The target is a DUF1971 domain-containing protein from Pseudomonadota, and the sequence used here may be just one domain of it.

Target sequence: MNDLPADVEAYSRSPEFDQDTLPAALRKQHSTKAGTWALIHVLEGKLTYRIYEPPSETVLEPGKPGVVRPERLHDVAPASTPMRMYVEFYAARKS

The binder is an antibody Fv with a heavy chain (HC) and a light chain (LC).

Starting design: VH: QVQLVQSGAEVKKPGSSVKVSCKASGYTFYRDAIEWVRQAPGQGLEWMGIIFPRIDKTDYNQRFKGRVTITADESTSTAYMELSSLRSEDTAVYYCARQEGGRYNVMGLWGQGTLVTVSS VL: DIVMTQTPLSLSVTPGQPASISCRSSQSILDDDIFTVLHWYLQKPGQSPQLLIYEISKRDSGVPDRFSGSGSGTDFTLKISRVEAEDVGVYYCMQVSIYTSTFGQGTKLEIK

The site follows a target strand through Glu9, Tyr11 and Arg13 into a loop from Ser14 to Phe17. It also takes in hydrophobic Pro23, Ala25, Leu26 and Phe89, with Arg93 and Lys94 near the C-terminus. Binder residues carry an HC or LC label, unlabelled residues are the target's, and numbering is sequential along each chain. All structures and outcomes below are computed predictions that have not been checked by experiment.

## Variant 1

HC Phe52 in CDR-H2 grazes Tyr11 and Ser12, while LC Ile98 in CDR-L3 makes no lasting target contact. What does HC F52Y / LC I98Q do to the starting design?

Result: The modelled interface improves, and this becomes the working design. HC Tyr52 grazes the same residues and LC Gln98 stays clear of the target, so the contacts do not explain the gain. Neither mutation can be credited alone.

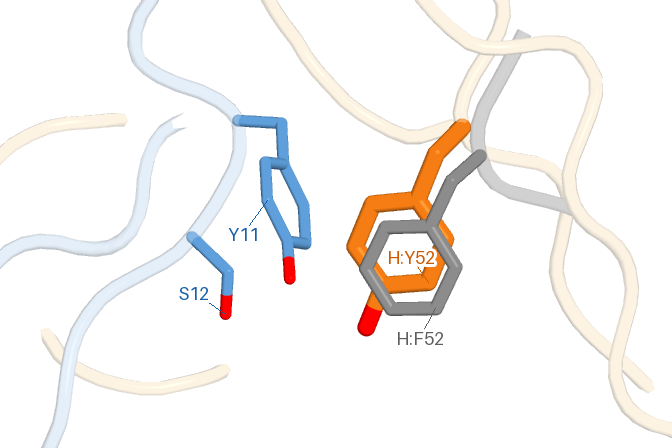
HC F52Y beside Tyr11 and Ser12, with the old side chain gray, the new one orange and target residues blue. Throughout, dashed lines are the polar contacts of just the one model drawn; the text counts only contacts that most of the models share.

## Variant 2

In the working design, HC Tyr30 of CDR-H1 rests against Arg93. How does the acidic replacement HC Y30E fare?

Result: Predicted binding is about the same, and the mutation is left out. HC Glu30 finds no stable partner, while HC Ile55 gains contact with Ala91. The ring appears dispensable.

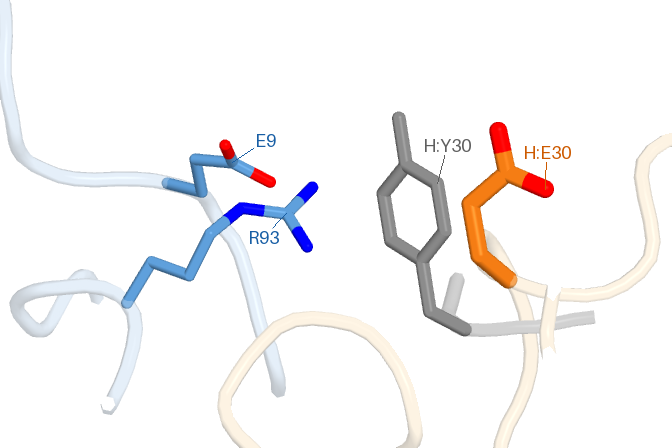
HC Y30E with target Glu9 and Arg93.

## Variant 3

HC Arg103 in CDR-H3 only brushes Arg13. Does HC R103K, which keeps the positive charge, make a difference?

Result: It is expected to help and joins the working design. HC Lys103 also just brushes Arg13, so the contacts offer no clear explanation. A smaller charged group may be easier to accommodate near the target's arginine.

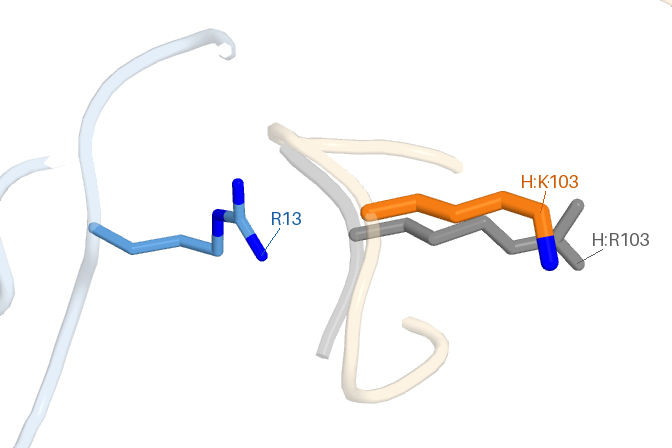
HC R103K near target Arg13.

## Variant 4

HC Tyr104 in CDR-H3 lies across Arg13, Ser14 and Pro15. What happens when HC Y104N puts a small amide there?

Result: The modelled interface deteriorates sharply, so the tyrosine stays. HC Asn104 reaches only Pro15. Despite new contacts elsewhere, HC Gly102 loses its backbone hydrogen bond to Arg13, and LC Ile34 leaves Pro23 and Ala25. The broad ring probably steadies the binder against this stretch of the target.

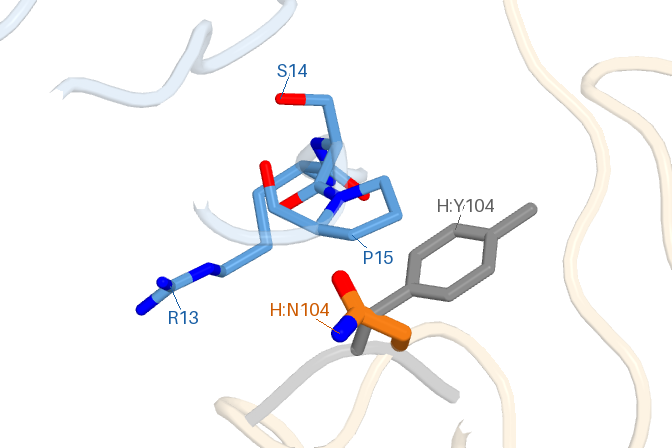
HC Y104N with target Arg13, Ser14 and Pro15.

## Variant 5

LC Phe35 in CDR-L1 nestles among Ser14, Pro15, Phe17 and Phe89. LC Glu55 in CDR-L2 touches Pro15 and hydrogen-bonds to the Glu16 backbone. What follows from LC F35T / LC E55W?

Result: The pair is predicted to impair binding severely and is dropped. The pose shifts, with LC Thr35 meeting Arg13 and Phe89, LC Trp55 meeting Arg13, and HC Tyr104 leaving Ser14 and Pro15. Lost aromatic packing, the lost hydrogen bond or the tryptophan's bulk could each contribute.

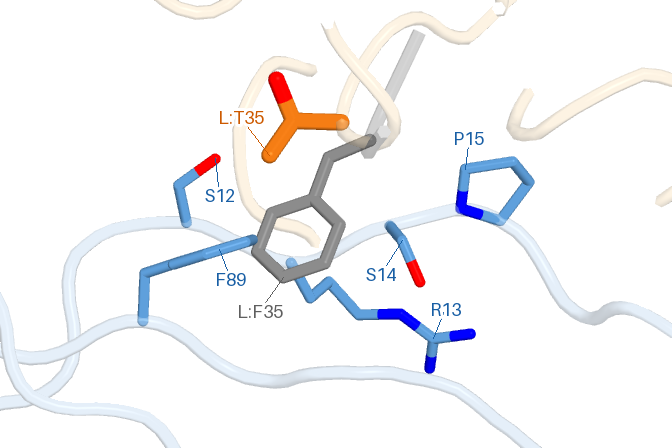
LC F35T with target Ser12 to Pro15 and Phe89, the old binder superimposed on the new pose.

## Variant 6

In CDR-H2, HC Arg54 forms a salt bridge with Glu9 and a backbone-to-backbone hydrogen bond with Lys94. HC Ile55 sits against Tyr11 and Ala91. What is the effect of the conservative pair HC R54K / HC I55V?

Result: The prediction hardly moves, and neither is adopted. HC Lys54 keeps the backbone bond and touches Glu9 without a salt bridge. HC Val55 still meets Tyr11 and Ala91, suggesting that a smaller branched hydrophobe can do the same job.

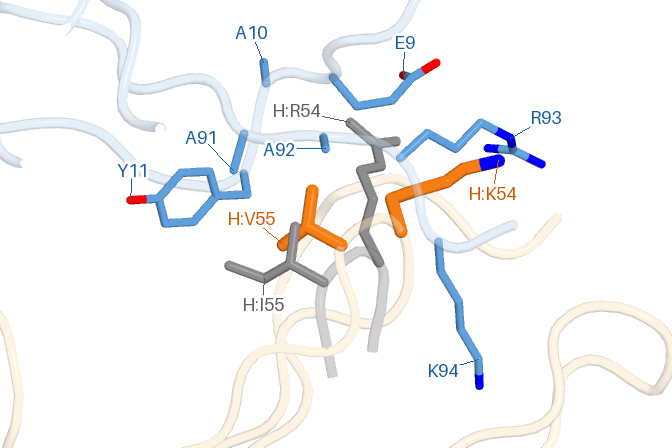
HC R54K / HC I55V with target Glu9 to Tyr11 and Ala91 to Lys94.

## Variant 7

HC Ile55 contacts Tyr11 and Ala91, and the backbone of HC Gly102 in CDR-H3 hydrogen-bonds to Arg13. How does enlarging both, with HC I55Y / HC G102D, turn out?

Result: This is expected to hurt and is not kept. HC Tyr55 retains the packing and adds a hydrogen bond to the Glu9 backbone, while HC Asp102 preserves the Arg13 bond. The contacts do not account for the decline, though crowding or lost glycine flexibility might.

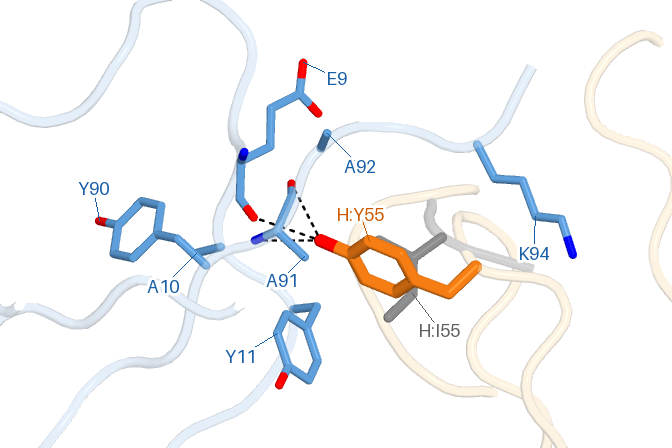
HC I55Y among target residues including Glu9, Tyr11 and Ala91.

## Variant 8

LC Lys58 in CDR-L2 forms a salt bridge with Glu16, and HC Ile55 leans on Tyr11 and Ala91. What does HC I55V / LC K58R bring?

Result: No real change in binding is predicted, and the working design stands. LC Arg58 keeps the salt bridge and adds packing against Glu16, while HC Val55 keeps the isoleucine's partners. Both seem to preserve the relevant chemistry.

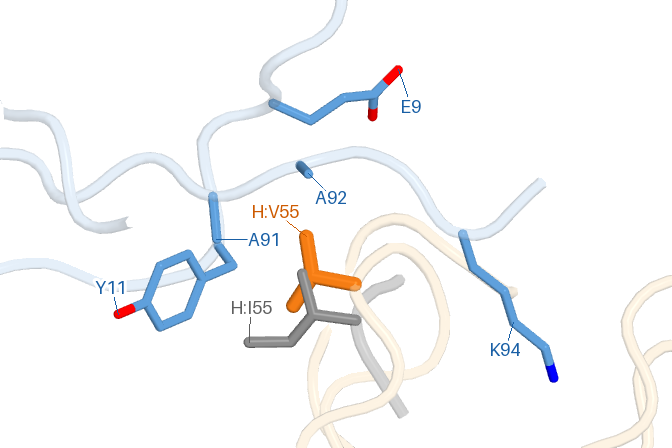
HC I55V with target Glu9, Tyr11, Ala91, Ala92 and Lys94.

## Variant 9

HC Gly102 bonds to Arg13 through its backbone, and HC Tyr104 covers Arg13 to Pro15. What comes of a small side chain and a larger ring, HC G102S / HC Y104W?

Result: A large deterioration of the modelled interface rules the pair out. HC Trp104 covers the same residues, but HC Ser102 loses the Arg13 bond. LC Ile34 slips off Pro23 and Ala25, and LC Glu55 loses its bond to Glu16. Either mutation may alter how CDR-H3 seats the binder.

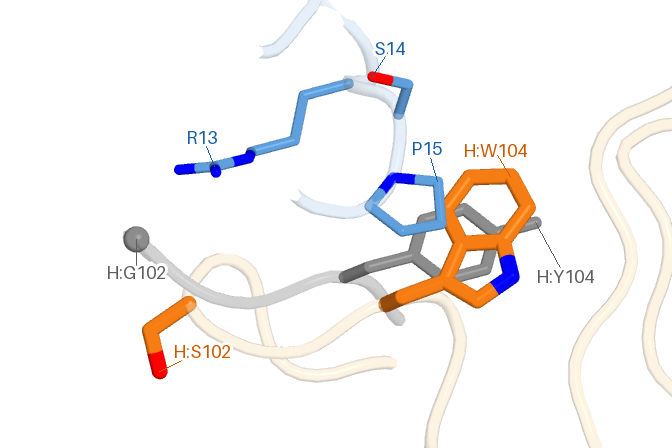
HC G102S / HC Y104W with target Arg13, Ser14 and Pro15.

## Variant 10

HC Arg54 pairs its charge with Glu9 and its backbone with Lys94. What if HC R54W trades that charge for an aromatic ring?

Result: Predicted binding stays level, and the arginine remains. HC Trp54 spreads over Glu9, Ala10 and Tyr11, hydrogen-bonds to the Ala10 backbone and keeps the Lys94 bond. HC Arg31 takes up a salt bridge with Glu9. Wider contact here apparently brings no net benefit.

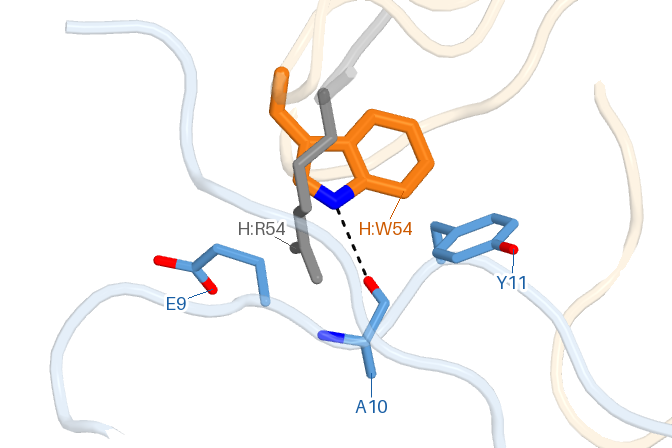
HC R54W beside target Glu9, Ala10 and Tyr11.

## Variant 11

HC Tyr30 now only skims Glu9, whereas HC Tyr104 lies along Arg13, Ser14 and Pro15. How does the design respond to HC Y30Q / HC Y104Q?

Result: The mutations are expected to hurt greatly and are discarded. HC Gln30 has no persistent contact and HC Gln104 scarcely reaches Arg13, while the hydrogen bonding of HC Gly102 rearranges. Variants 2 and 4 point to the loss of HC Tyr104 as the likelier cause.

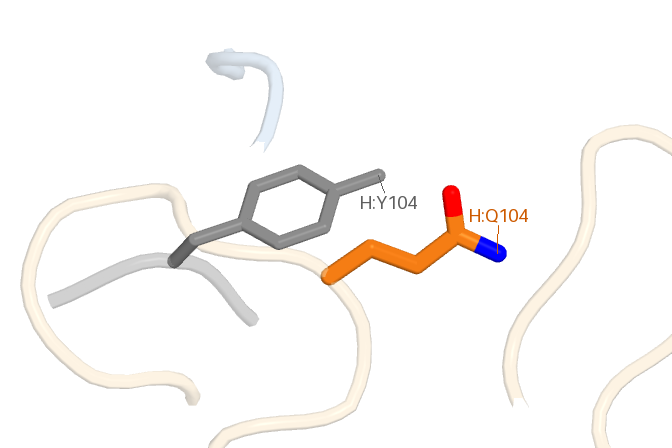
HC Y104Q with the old binder superimposed on the new pose and no target residue near enough to draw.

## Variant 12

HC Arg54 reaches Glu9 with its side chain and Lys94 with its backbone. What does shortening it by HC R54S do?

Result: It is expected neither to help nor to hurt, and is not carried forward. HC Ser54 retains only the Lys94 backbone bond, which suggests that the salt bridge adds little.

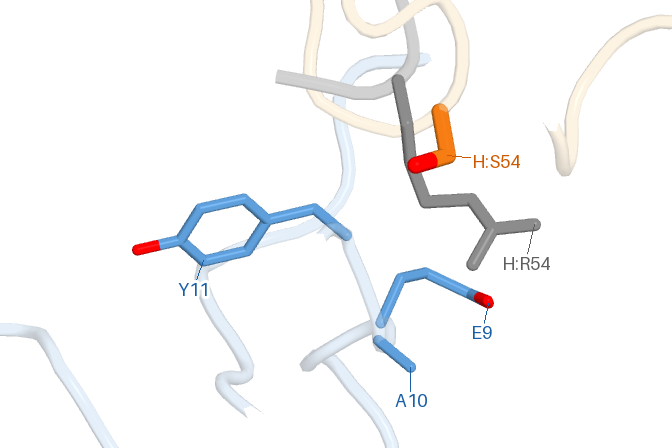
HC R54S with target Glu9, Ala10 and Tyr11.

## Variant 13

LC Ile34 in CDR-L1 touches Pro23, Ala25 and Leu26, while HC Arg54 engages Glu9 and Lys94. Where does HC R54W / LC I34L lead?

Result: The modelled interface is about as good as before, and the working design is unchanged. HC Trp54 repeats its contacts from variant 10. LC Leu34 meets Leu26 and His30, and LC Phe35 also picks up Leu26, so this patch seems to accept another aliphatic shape.

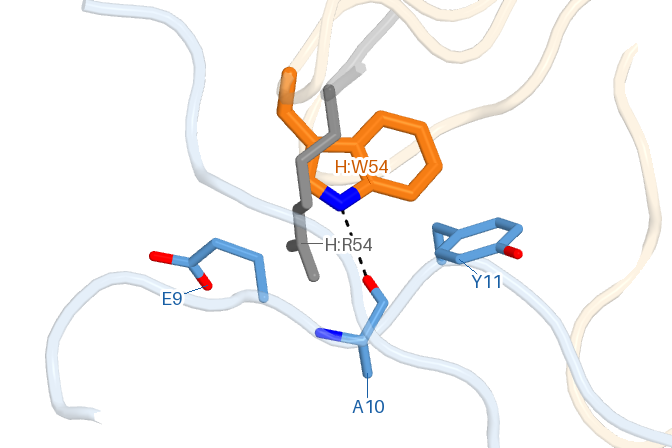
HC R54W alongside target Glu9, Ala10 and Tyr11.

## Variant 14

HC Arg54 has its Glu9 salt bridge and Lys94 backbone bond. How does HC R54K behave on its own?

Result: Again predicted binding holds steady, and the mutation is set aside. HC Lys54 keeps the backbone bond but loses Glu9 despite its positive charge, further evidence that this ion pair is optional.

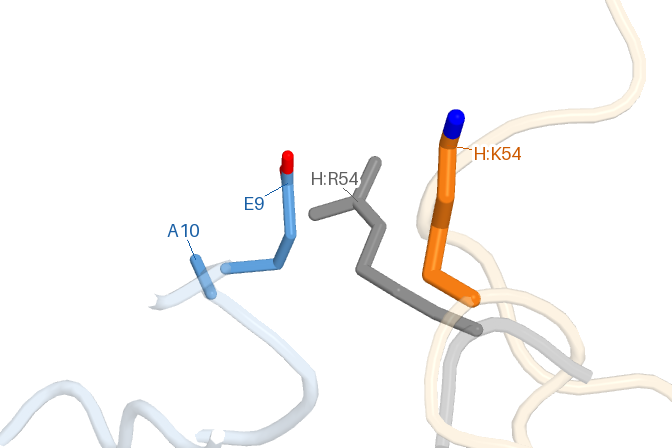
HC R54K with target Glu9 and Ala10.

## Variant 15

HC Arg54 contacts Glu9 and Lys94, and LC Phe35 fits against Ser14, Pro15, Phe17 and Phe89. What happens when HC R54F / LC F35V adds one ring and removes another?

Result: The combination is predicted to impair binding and is rejected. In a shifted pose, HC Phe54 touches Glu9, Tyr11 and Ala91 to Arg93 but lacks the Lys94 bond. LC Val35 keeps only Pro15 and Phe17. Since HC position 54 tolerates other replacements, the lost LC ring is the stronger suspect, though neither mutation is tested alone.

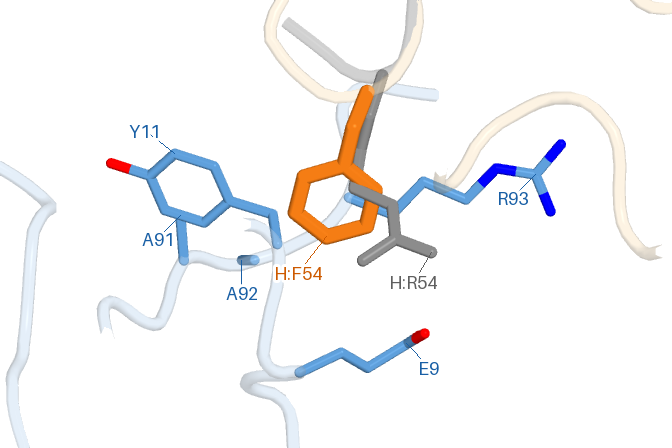
HC R54F with target Glu9, Tyr11 and Ala91 to Arg93, the old binder superimposed on the new pose.

## Variant 16

HC Ile55 rests against Tyr11 and Ala91. What does a carboxylate do there, in HC I55E?

Result: The modelled interface deteriorates greatly, and the isoleucine is retained. No reliable binding geometry emerges, so new contacts cannot be described. Burying a charge against this largely nonpolar patch is probably costly.

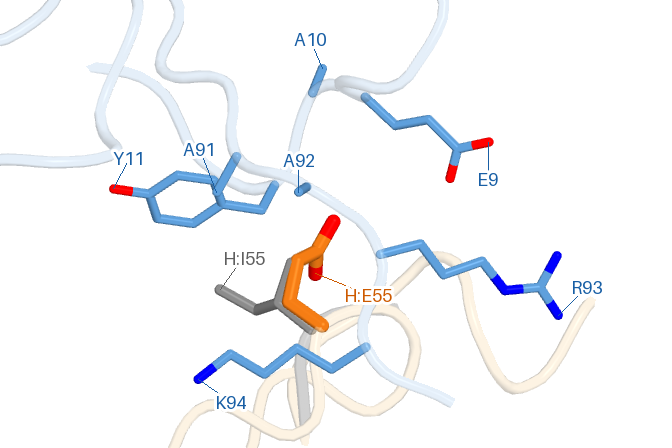
HC I55E with target Glu9 to Tyr11 and Ala91 to Lys94.

## The final design and the target's preferences

The best design is variant 3, carrying HC F52Y / HC R103K / LC I98Q. It is predicted to bind better than the start, with moderate confidence in the modelled interface.

Final design: VH: QVQLVQSGAEVKKPGSSVKVSCKASGYTFYRDAIEWVRQAPGQGLEWMGIIYPRIDKTDYNQRFKGRVTITADESTSTAYMELSSLRSEDTAVYYCARQEGGKYNVMGLWGQGTLVTVSS VL: DIVMTQTPLSLSVTPGQPASISCRSSQSILDDDIFTVLHWYLQKPGQSPQLLIYEISKRDSGVPDRFSGSGSGTDFTLKISRVEAEDVGVYYCMQVSQYTSTFGQGTKLEIK

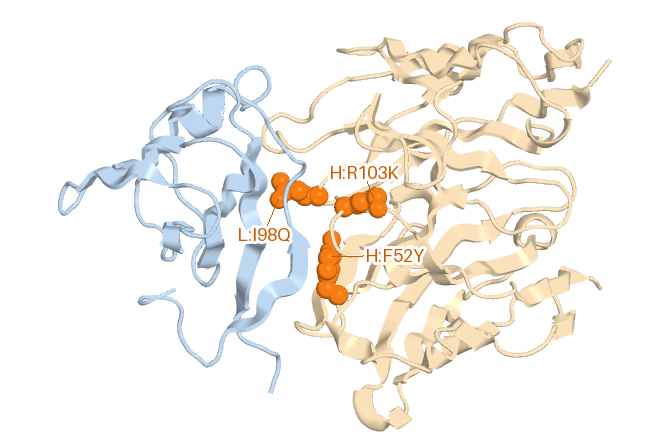
The final complex, with the target pale blue, the binder pale orange and side chains that differ from the start as orange spheres.

The predictions favor aromatic cover for the target's Arg13 to Phe17 stretch. The case is clearest for HC Tyr104, while support for LC Phe35, a flexible HC Gly102 and a hydrogen-bonding LC Glu55 comes only from paired mutations. They also favor a branched hydrophobe, isoleucine or valine, at HC 55 against Tyr11 and Ala91, and lysine over arginine at HC 103. HC Tyr52 and LC Gln98 are favored as a pair.

There appears to be more freedom at HC 30 and at HC 54, where every tolerated replacement keeps the backbone bond to Lys94. Isoleucine or leucine suits LC 34, and lysine or arginine suits LC 58 opposite Glu16. The predictions argue against an acid at HC 55, an amide at HC 104 and, less certainly, a small side chain at LC 35 or any added side chain at HC 102.